Mutating an antibody Fv against an anti-sigma factor antagonist

The site on the anti-sigma factor antagonist of Amycolatopsis suaedae poses a largely polar problem. It consists mostly of loops, where acidic side chains and an arginine lie among small polar and nonpolar residues, so a binder must make up for the water it displaces. All structures and binding changes here come from computation on predicted interfaces, not from measurement.

Target: MPMSHLACYSRADEEATVLVVSGDVDTVTAPALAGQIRARLTTPASTVVVDLDRVAFLGVSGLRVLISAYRQARRDGVDLRIAATSGRIRHYLTVAGLSPALR

Starting Fv: VH: EVQLQQSGAELVKPGASVKLSCKASGYTFTSFNMHWVKQRPGRGLEWIGRINTDSGIKKYNLKFKSKATLTVDKPSSTAYMQLSSLTSEDSAVYYCARIPSTPAAKSRYWGQGTTLTVSS VL: QAVVTQESALTTSPGETVTLTCRSSTGAITTGHYVNWVQEKPRHLFTGLIGGTSKRFPGVPARFSGSLIGNKAALTITGAQTEDEAIYFCALTYGRDTVFGGGTKLTVL

Modelled complex:
Amino acid sequence: MPMSHLACYSRADEEATVLVVSGDVDTVTAPALAGQIRARLTTPASTVVVDLDRVAFLGVSGLRVLISAYRQARRDGVDLRIAATSGRIRHYLTVAGLSPALR
Amino acid sequence: EVQLQQSGAELVKPGASVKLSCKASGYTFTSFNMHWVKQRPGRGLEWIGRINTDSGIKKYNLKFKSKATLTVDKPSSTAYMQLSSLTSEDSAVYYCARIPSTPAAKSRYWGQGTTLTVSS
Amino acid sequence: QAVVTQESALTTSPGETVTLTCRSSTGAITTGHYVNWVQEKPRHLFTGLIGGTSKRFPGVPARFSGSLIGNKAALTITGAQTEDEAIYFCALTYGRDTVFGGGTKLTVL
């Protein structure tokens, strides 16, 4: 099996921190994504955007990370949004109950 | 030109509630959080909280969580703060403000303030 | 909850350089904090000067600069002018909490 890869970087918008995610989110890489999102949930920004437009694969472990992050953001008064233009990924997120976070 | 126009001075009795307003103009209201700040003489400034004007998600200073309620009305581009169970400690000038919160922020604006006097 | 401390008062003269500081009770102020500096003039006239530690907002005179010095945030006025007489607040945002300092009254004689 080829090794999966995940790359993340972030940028600031006026009212948001944007975390851009590339590659695969699977059992191997999901913990790294969780850490990256957690780090942005502690920044001063009141809005955090997780941008999945460069994600090739989003597995169940990735969905679990996003659900947990969404719930934590709500508890912390942070607006967590998920950006995805792929219809397949948007559908997967919707079925997982993350349609309120979709951009 | 960006403006944050606050409602006029209020004189209220202890135990009452009051709802202060902040009407925004000159920008896209839902693109920026609205903050509320309290100022008493000799006490400096106290951050009350903020509201995401698009989602309605709020964050309060713990000191004010049972005192203040932040809301918005998107069609009128107006933010509101309700203060409940008023006491003399609530007498202050209250500001709405766009306070920068990221390195990319280019803007800051303060309303003119609303004076609240709580008197028997 | 953090306590943010500023000098209560400072006196300077026109043309002098003065530095105001802002310190957190919870530890060093770092680039992980978002530091704002706000000027208050009479009749509750608030003007944002500096955001993000060092970024001057449009229209703010170049004599105002912000930085981190040691464990503190600093506002430096290089060549103070009489109209700079005001109260200066720092606001410190970290982990979603915003705390204002008590303010520094700057007198320019």

Numbering is sequential along each chain and follows no antibody scheme. Binder residues are marked heavy or light, and all others are the target's. Each round mutates the reference, the best design so far, which at first is the starting Fv.

1. The binder bearing heavy N52D and light Y34H is predicted to stick far worse than the reference. In the reference, heavy N52 in CDR-H2 hydrogen-bonds to T47 and D79, and light Y34 in CDR-L1 rests on P44. The variant cannot be placed reliably. A carboxylate beside D79 may be repelled, but neither mutation can be blamed alone.

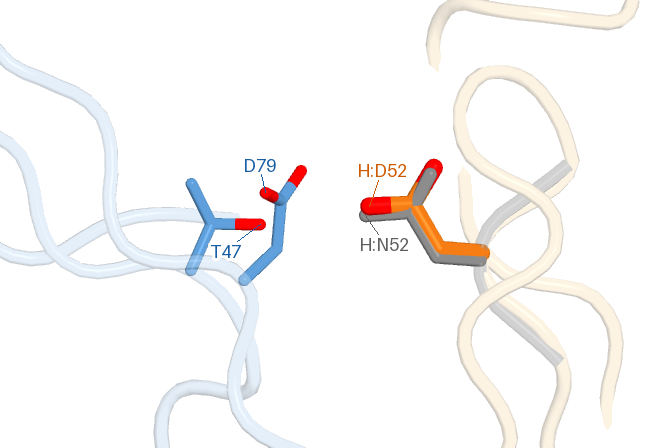
Heavy N52D laid onto the earlier pose, with the old side chain gray, the new one orange, and target T47 and D79 blue. Here and below, any dashes link polar atoms that lie close in one sampled model; the text follows the consensus of the predictions, so the two can differ.

2. Binding-wise, the variant with light G95R and R96H is predicted to improve, and it becomes the reference. In CDR-L3, light R95 packs against T42, which glycine only grazes. Light H96 keeps the former arginine's contact with V78 and its hydrogen bonds to the L41 and A45 backbone, but loses the bond to T43. Heavy N33 also gains packing on E15. Covering T42 may help, though the mutations' effects are not separated.

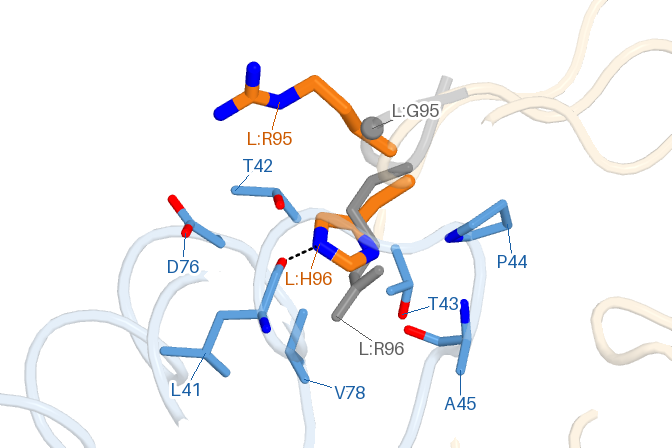
Light G95R and R96H with target L41 to A45, D76 and V78.

3. The binder with light H96L is a weaker predicted hit than the reference. Leucine lies against S46, D76 and V78, but its side chain cannot hydrogen-bond to the L41 or A45 backbone. Packing apparently does not replace those polar contacts.

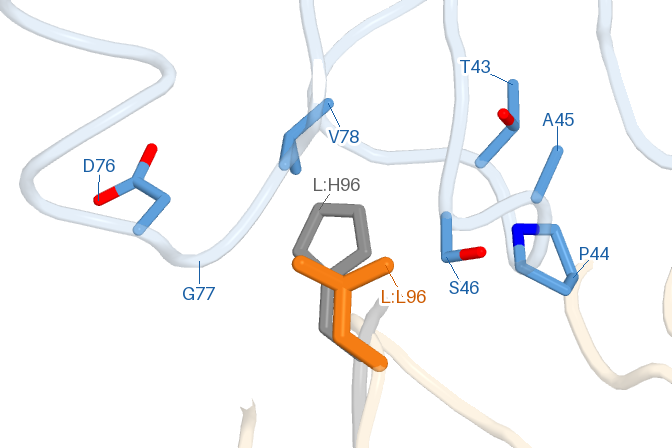
Light H96L near target A45, S46, D76 and V78.

4. The heavy S55R mutation enhances predicted affinity and is carried forward. The CDR-H2 serine only brushes D79, whereas arginine lies along R81 and hydrogen-bonds to the backbone of P100 and L102. These bonds seem to outweigh the closeness of like charges. Elsewhere, heavy K59 meets D76 and heavy P103 meets A12, while heavy N33 loses its packing on E15.

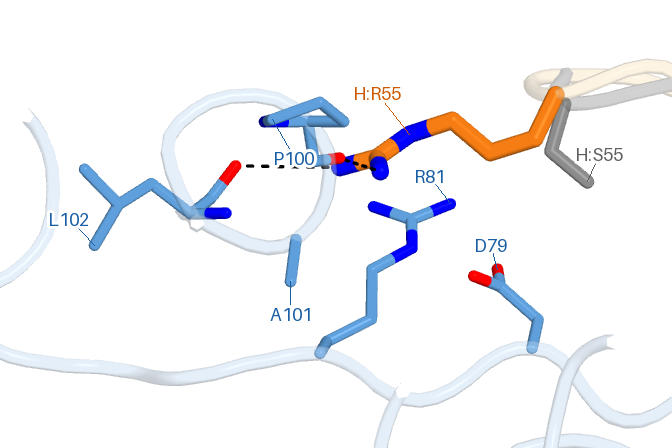
Heavy S55R with target D79, R81 and P100 to L102.

5. The light R95P variant gains affinity in the model and becomes the reference. Proline sits against T42 as arginine does, and heavy K59 leaves D76, so the contacts do not explain the gain. Proline may stiffen CDR-L3 in a useful shape.

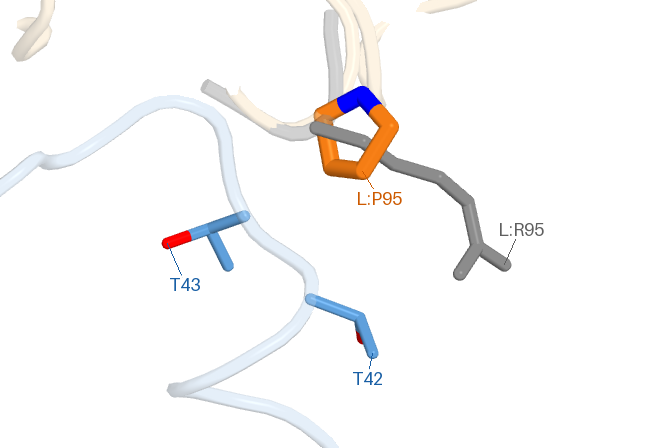
Light R95P beside target T42 and T43.

6. Incorporating light H96E is expected to reduce affinity sharply. In the current reference, histidine bonds to the L41 backbone and touches D76 and V78. Glutamate holds no lasting contact, and heavy T102 loses its packing on A45. A carboxylate cannot donate to a backbone carbonyl and is probably repelled by D76.

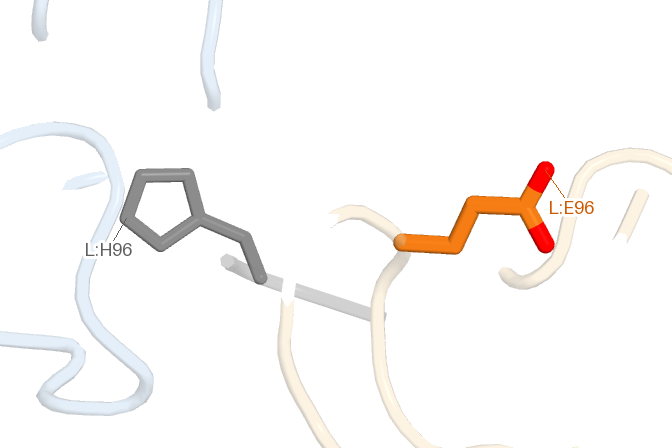
Light H96E, with the old binder laid onto the new pose and no target residue close enough to draw.

7. The binder bearing heavy R55K is modelled as sticking less well than the reference. Lysine, still near R81, keeps the P100 backbone bond and adds a salt bridge to D79, but loses L102. Positive charge alone seems insufficient, perhaps because arginine's broad guanidinium spans this backbone better.

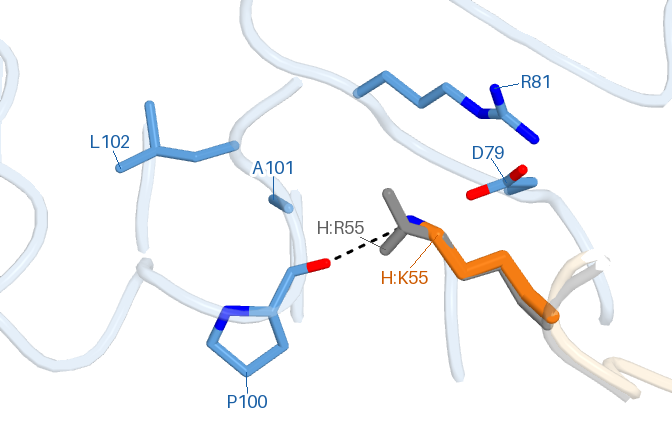
Heavy R55K among target D79, R81, P100 and L102.

8. For the variant with heavy D54W and A105R, computed binding is severely impaired. Tryptophan in CDR-H2 gives up the aspartate's salt bridge and scarcely reaches R81. In CDR-H3, alanine grazes E14, while arginine finds no stable partner. Heavy A104 loses A12, and new contacts elsewhere with E15 and D79 do not compensate. The missing salt bridge is a plausible cause, but it is not isolated.

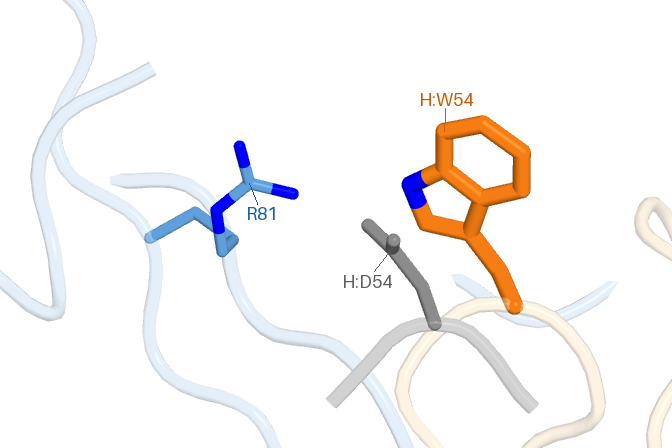
Heavy D54W with target R81.

9. The binder with heavy N33A comes out as a weaker predicted hit. This CDR-H1 position still bonds to E15 through its own backbone, but the hydrogen bond to S46 goes with the amide, which likely accounts for the loss.

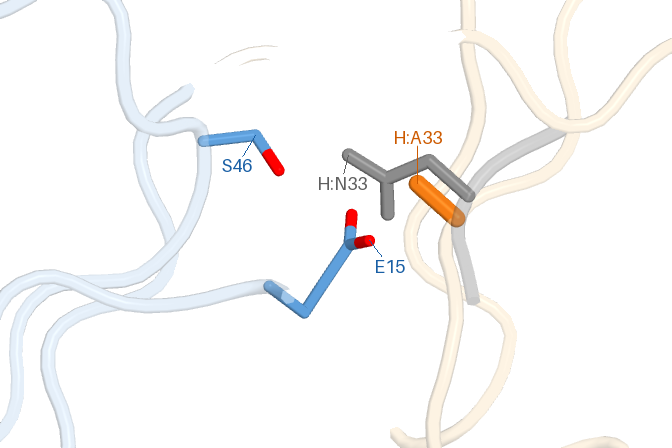
Heavy N33A with target E15 and S46.

10. The heavy R55W mutation greatly reduces modelled affinity. The indole lies against R81 and P100 without bonding to the P100 or L102 backbone, and light H96 loses touch with D76. Relief from like charges apparently counts for much less than arginine's hydrogen bonds and fit.

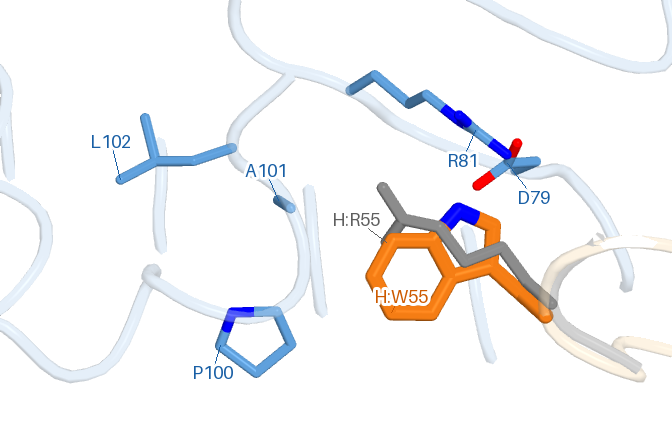
Heavy R55W near target R81, P100 and L102.

11. The variant with heavy R55Y and K106M loses much of its predicted affinity. It gives up the arginine that bonds to P100 and L102, along with a CDR-H3 lysine that only skims E14 in the reference. No dependable pose emerges, so the new contacts and each mutation's share are unknown.

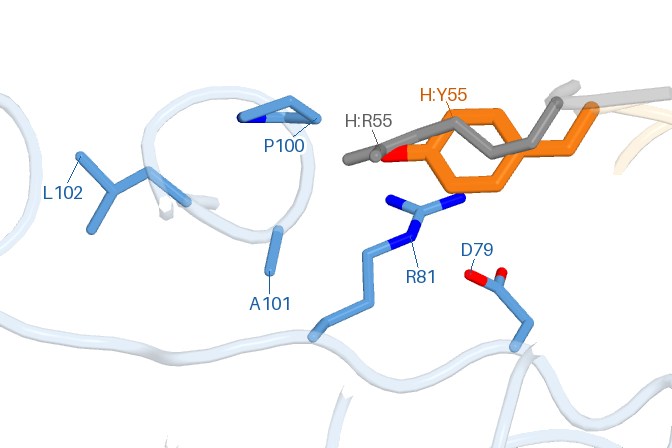
Heavy R55Y with target D79, R81 and P100 to L102.

12. Incorporating heavy R55M is predicted to reduce affinity. Methionine is long and flexible but has no side-chain donor, and it makes only glancing contact with D79, R81 and P100. Heavy I57 gains packing on R74, which seems too little to offset the lost backbone bonds.

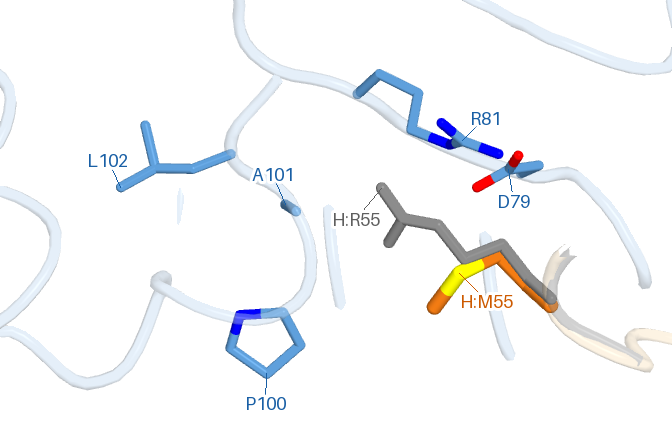
Heavy R55M near target D79, R81 and P100.

13. The binder bearing heavy F32K is expected to stick worse than the reference. The CDR-H1 phenylalanine lies across E14 and E15. Lysine forms a salt bridge with E14 and stays against E15, while heavy N33 and heavy S101 gain hydrogen bonds to E15 and the P44 backbone, respectively. These contacts do not explain the decline. The ring may cover the surface better, at a lower desolvation cost.

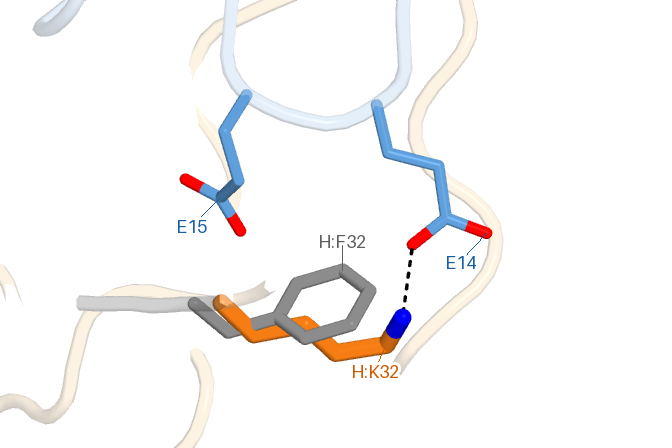
Heavy F32K with target E14 and E15.

14. In predicted binding, the heavy A105S variant is essentially unchanged, and the reference keeps alanine. Serine turns a marginal contact with E14 into packing and a bond to its backbone, and light H96 gains a bond to the T43 backbone. Heavy T102 loses its packing on E14, so the changes may cancel.

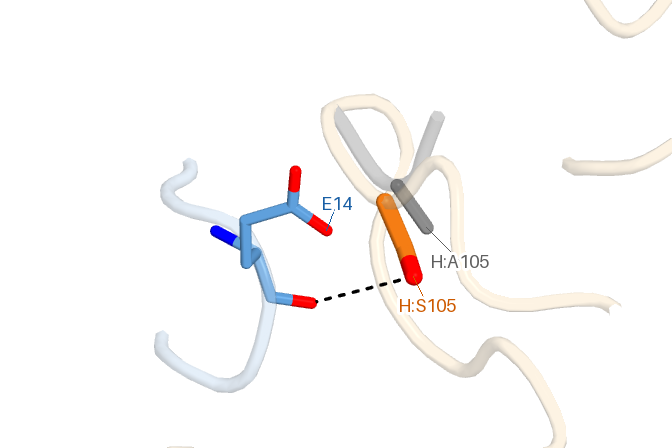
Heavy A105S beside target E14.

15. The binder with heavy R55Y alone is a far weaker hit in the model. Tyrosine rests on R81 and P100 and bonds to the backbone of P100 and A101, but misses L102. Light H96 gains a bond to the T43 backbone. Backbone bonding as such is apparently not enough, and a rigid ring may fit poorly here, as tryptophan also suggests. This mutation could by itself account for round 11.

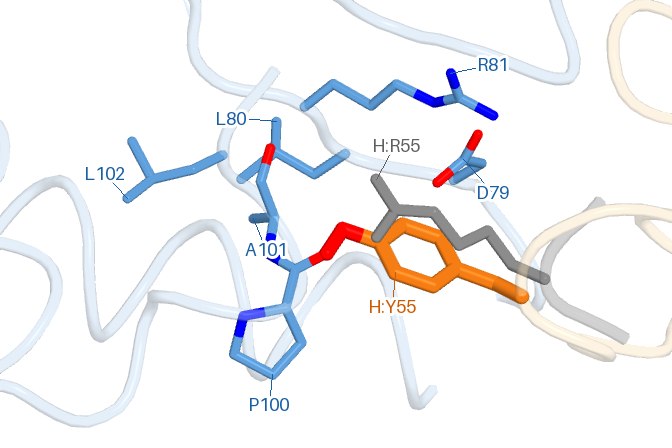
Heavy R55Y with target D79 to R81 and P100 to L102.

16. The heavy F32E mutation strongly reduces computed affinity. A carboxylate replaces the ring beside E14 and E15, probably trading packing for repulsion, which would explain why it fares worse than lysine. Light H96 loses D76, and gains elsewhere on E14, E15 and P44 do not rescue it.

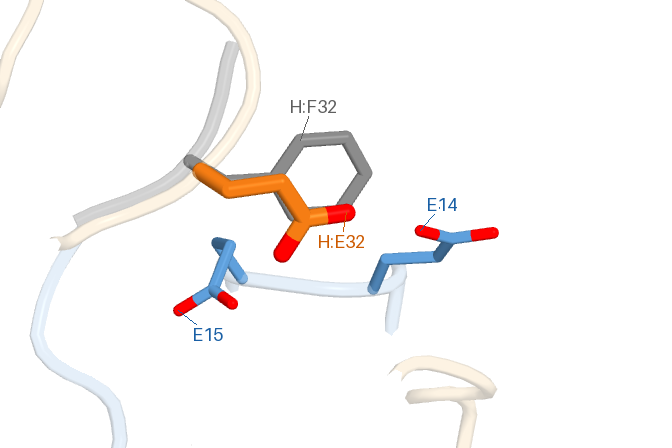
Heavy F32E next to target E14 and E15.

The best design is the reference from round 5, carrying heavy S55R, light G95P and light R96H. It is predicted to bind far better than the start, and its interface is modelled with confidence.

Final Fv: VH: EVQLQQSGAELVKPGASVKLSCKASGYTFTSFNMHWVKQRPGRGLEWIGRINTDRGIKKYNLKFKSKATLTVDKPSSTAYMQLSSLTSEDSAVYYCARIPSTPAAKSRYWGQGTTLTVSS VL: QAVVTQESALTTSPGETVTLTCRSSTGAITTGHYVNWVQEKPRHLFTGLIGGTSKRFPGVPARFSGSLIGNKAALTITGAQTEDEAIYFCALTYPHDTVFGGGTKLTVL

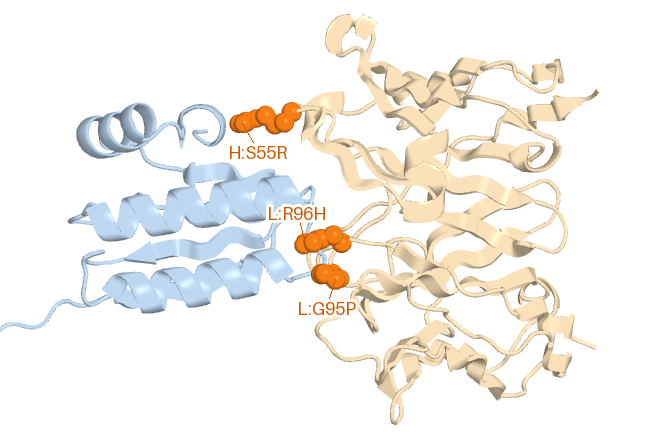
The whole final complex, with the target pale blue, the binder pale orange and the side chains that differ from the start as orange spheres.

On the heavy chain, the predictions favor arginine at 55 to reach the P100 and L102 backbone, phenylalanine at 32 to cover E14 and E15, and asparagine at 33 to bond with S46. They also support keeping heavy N52 by D79 and heavy D54 against R81, though only through paired mutations. Heavy T102 to A104 cover the target loop around D13 and remain untested. On the light chain, they favor proline at 95 against T42 and a donor such as histidine at 96 for the L41 backbone.

The predictions disfavor acids at heavy 32 or light 96, aromatic rings at heavy 55, and nonpolar replacements for side chains that hydrogen-bond. Although the site is acidic, a new lysine salt bridge at heavy 32 or 55 does not make up for the side chain it replaces.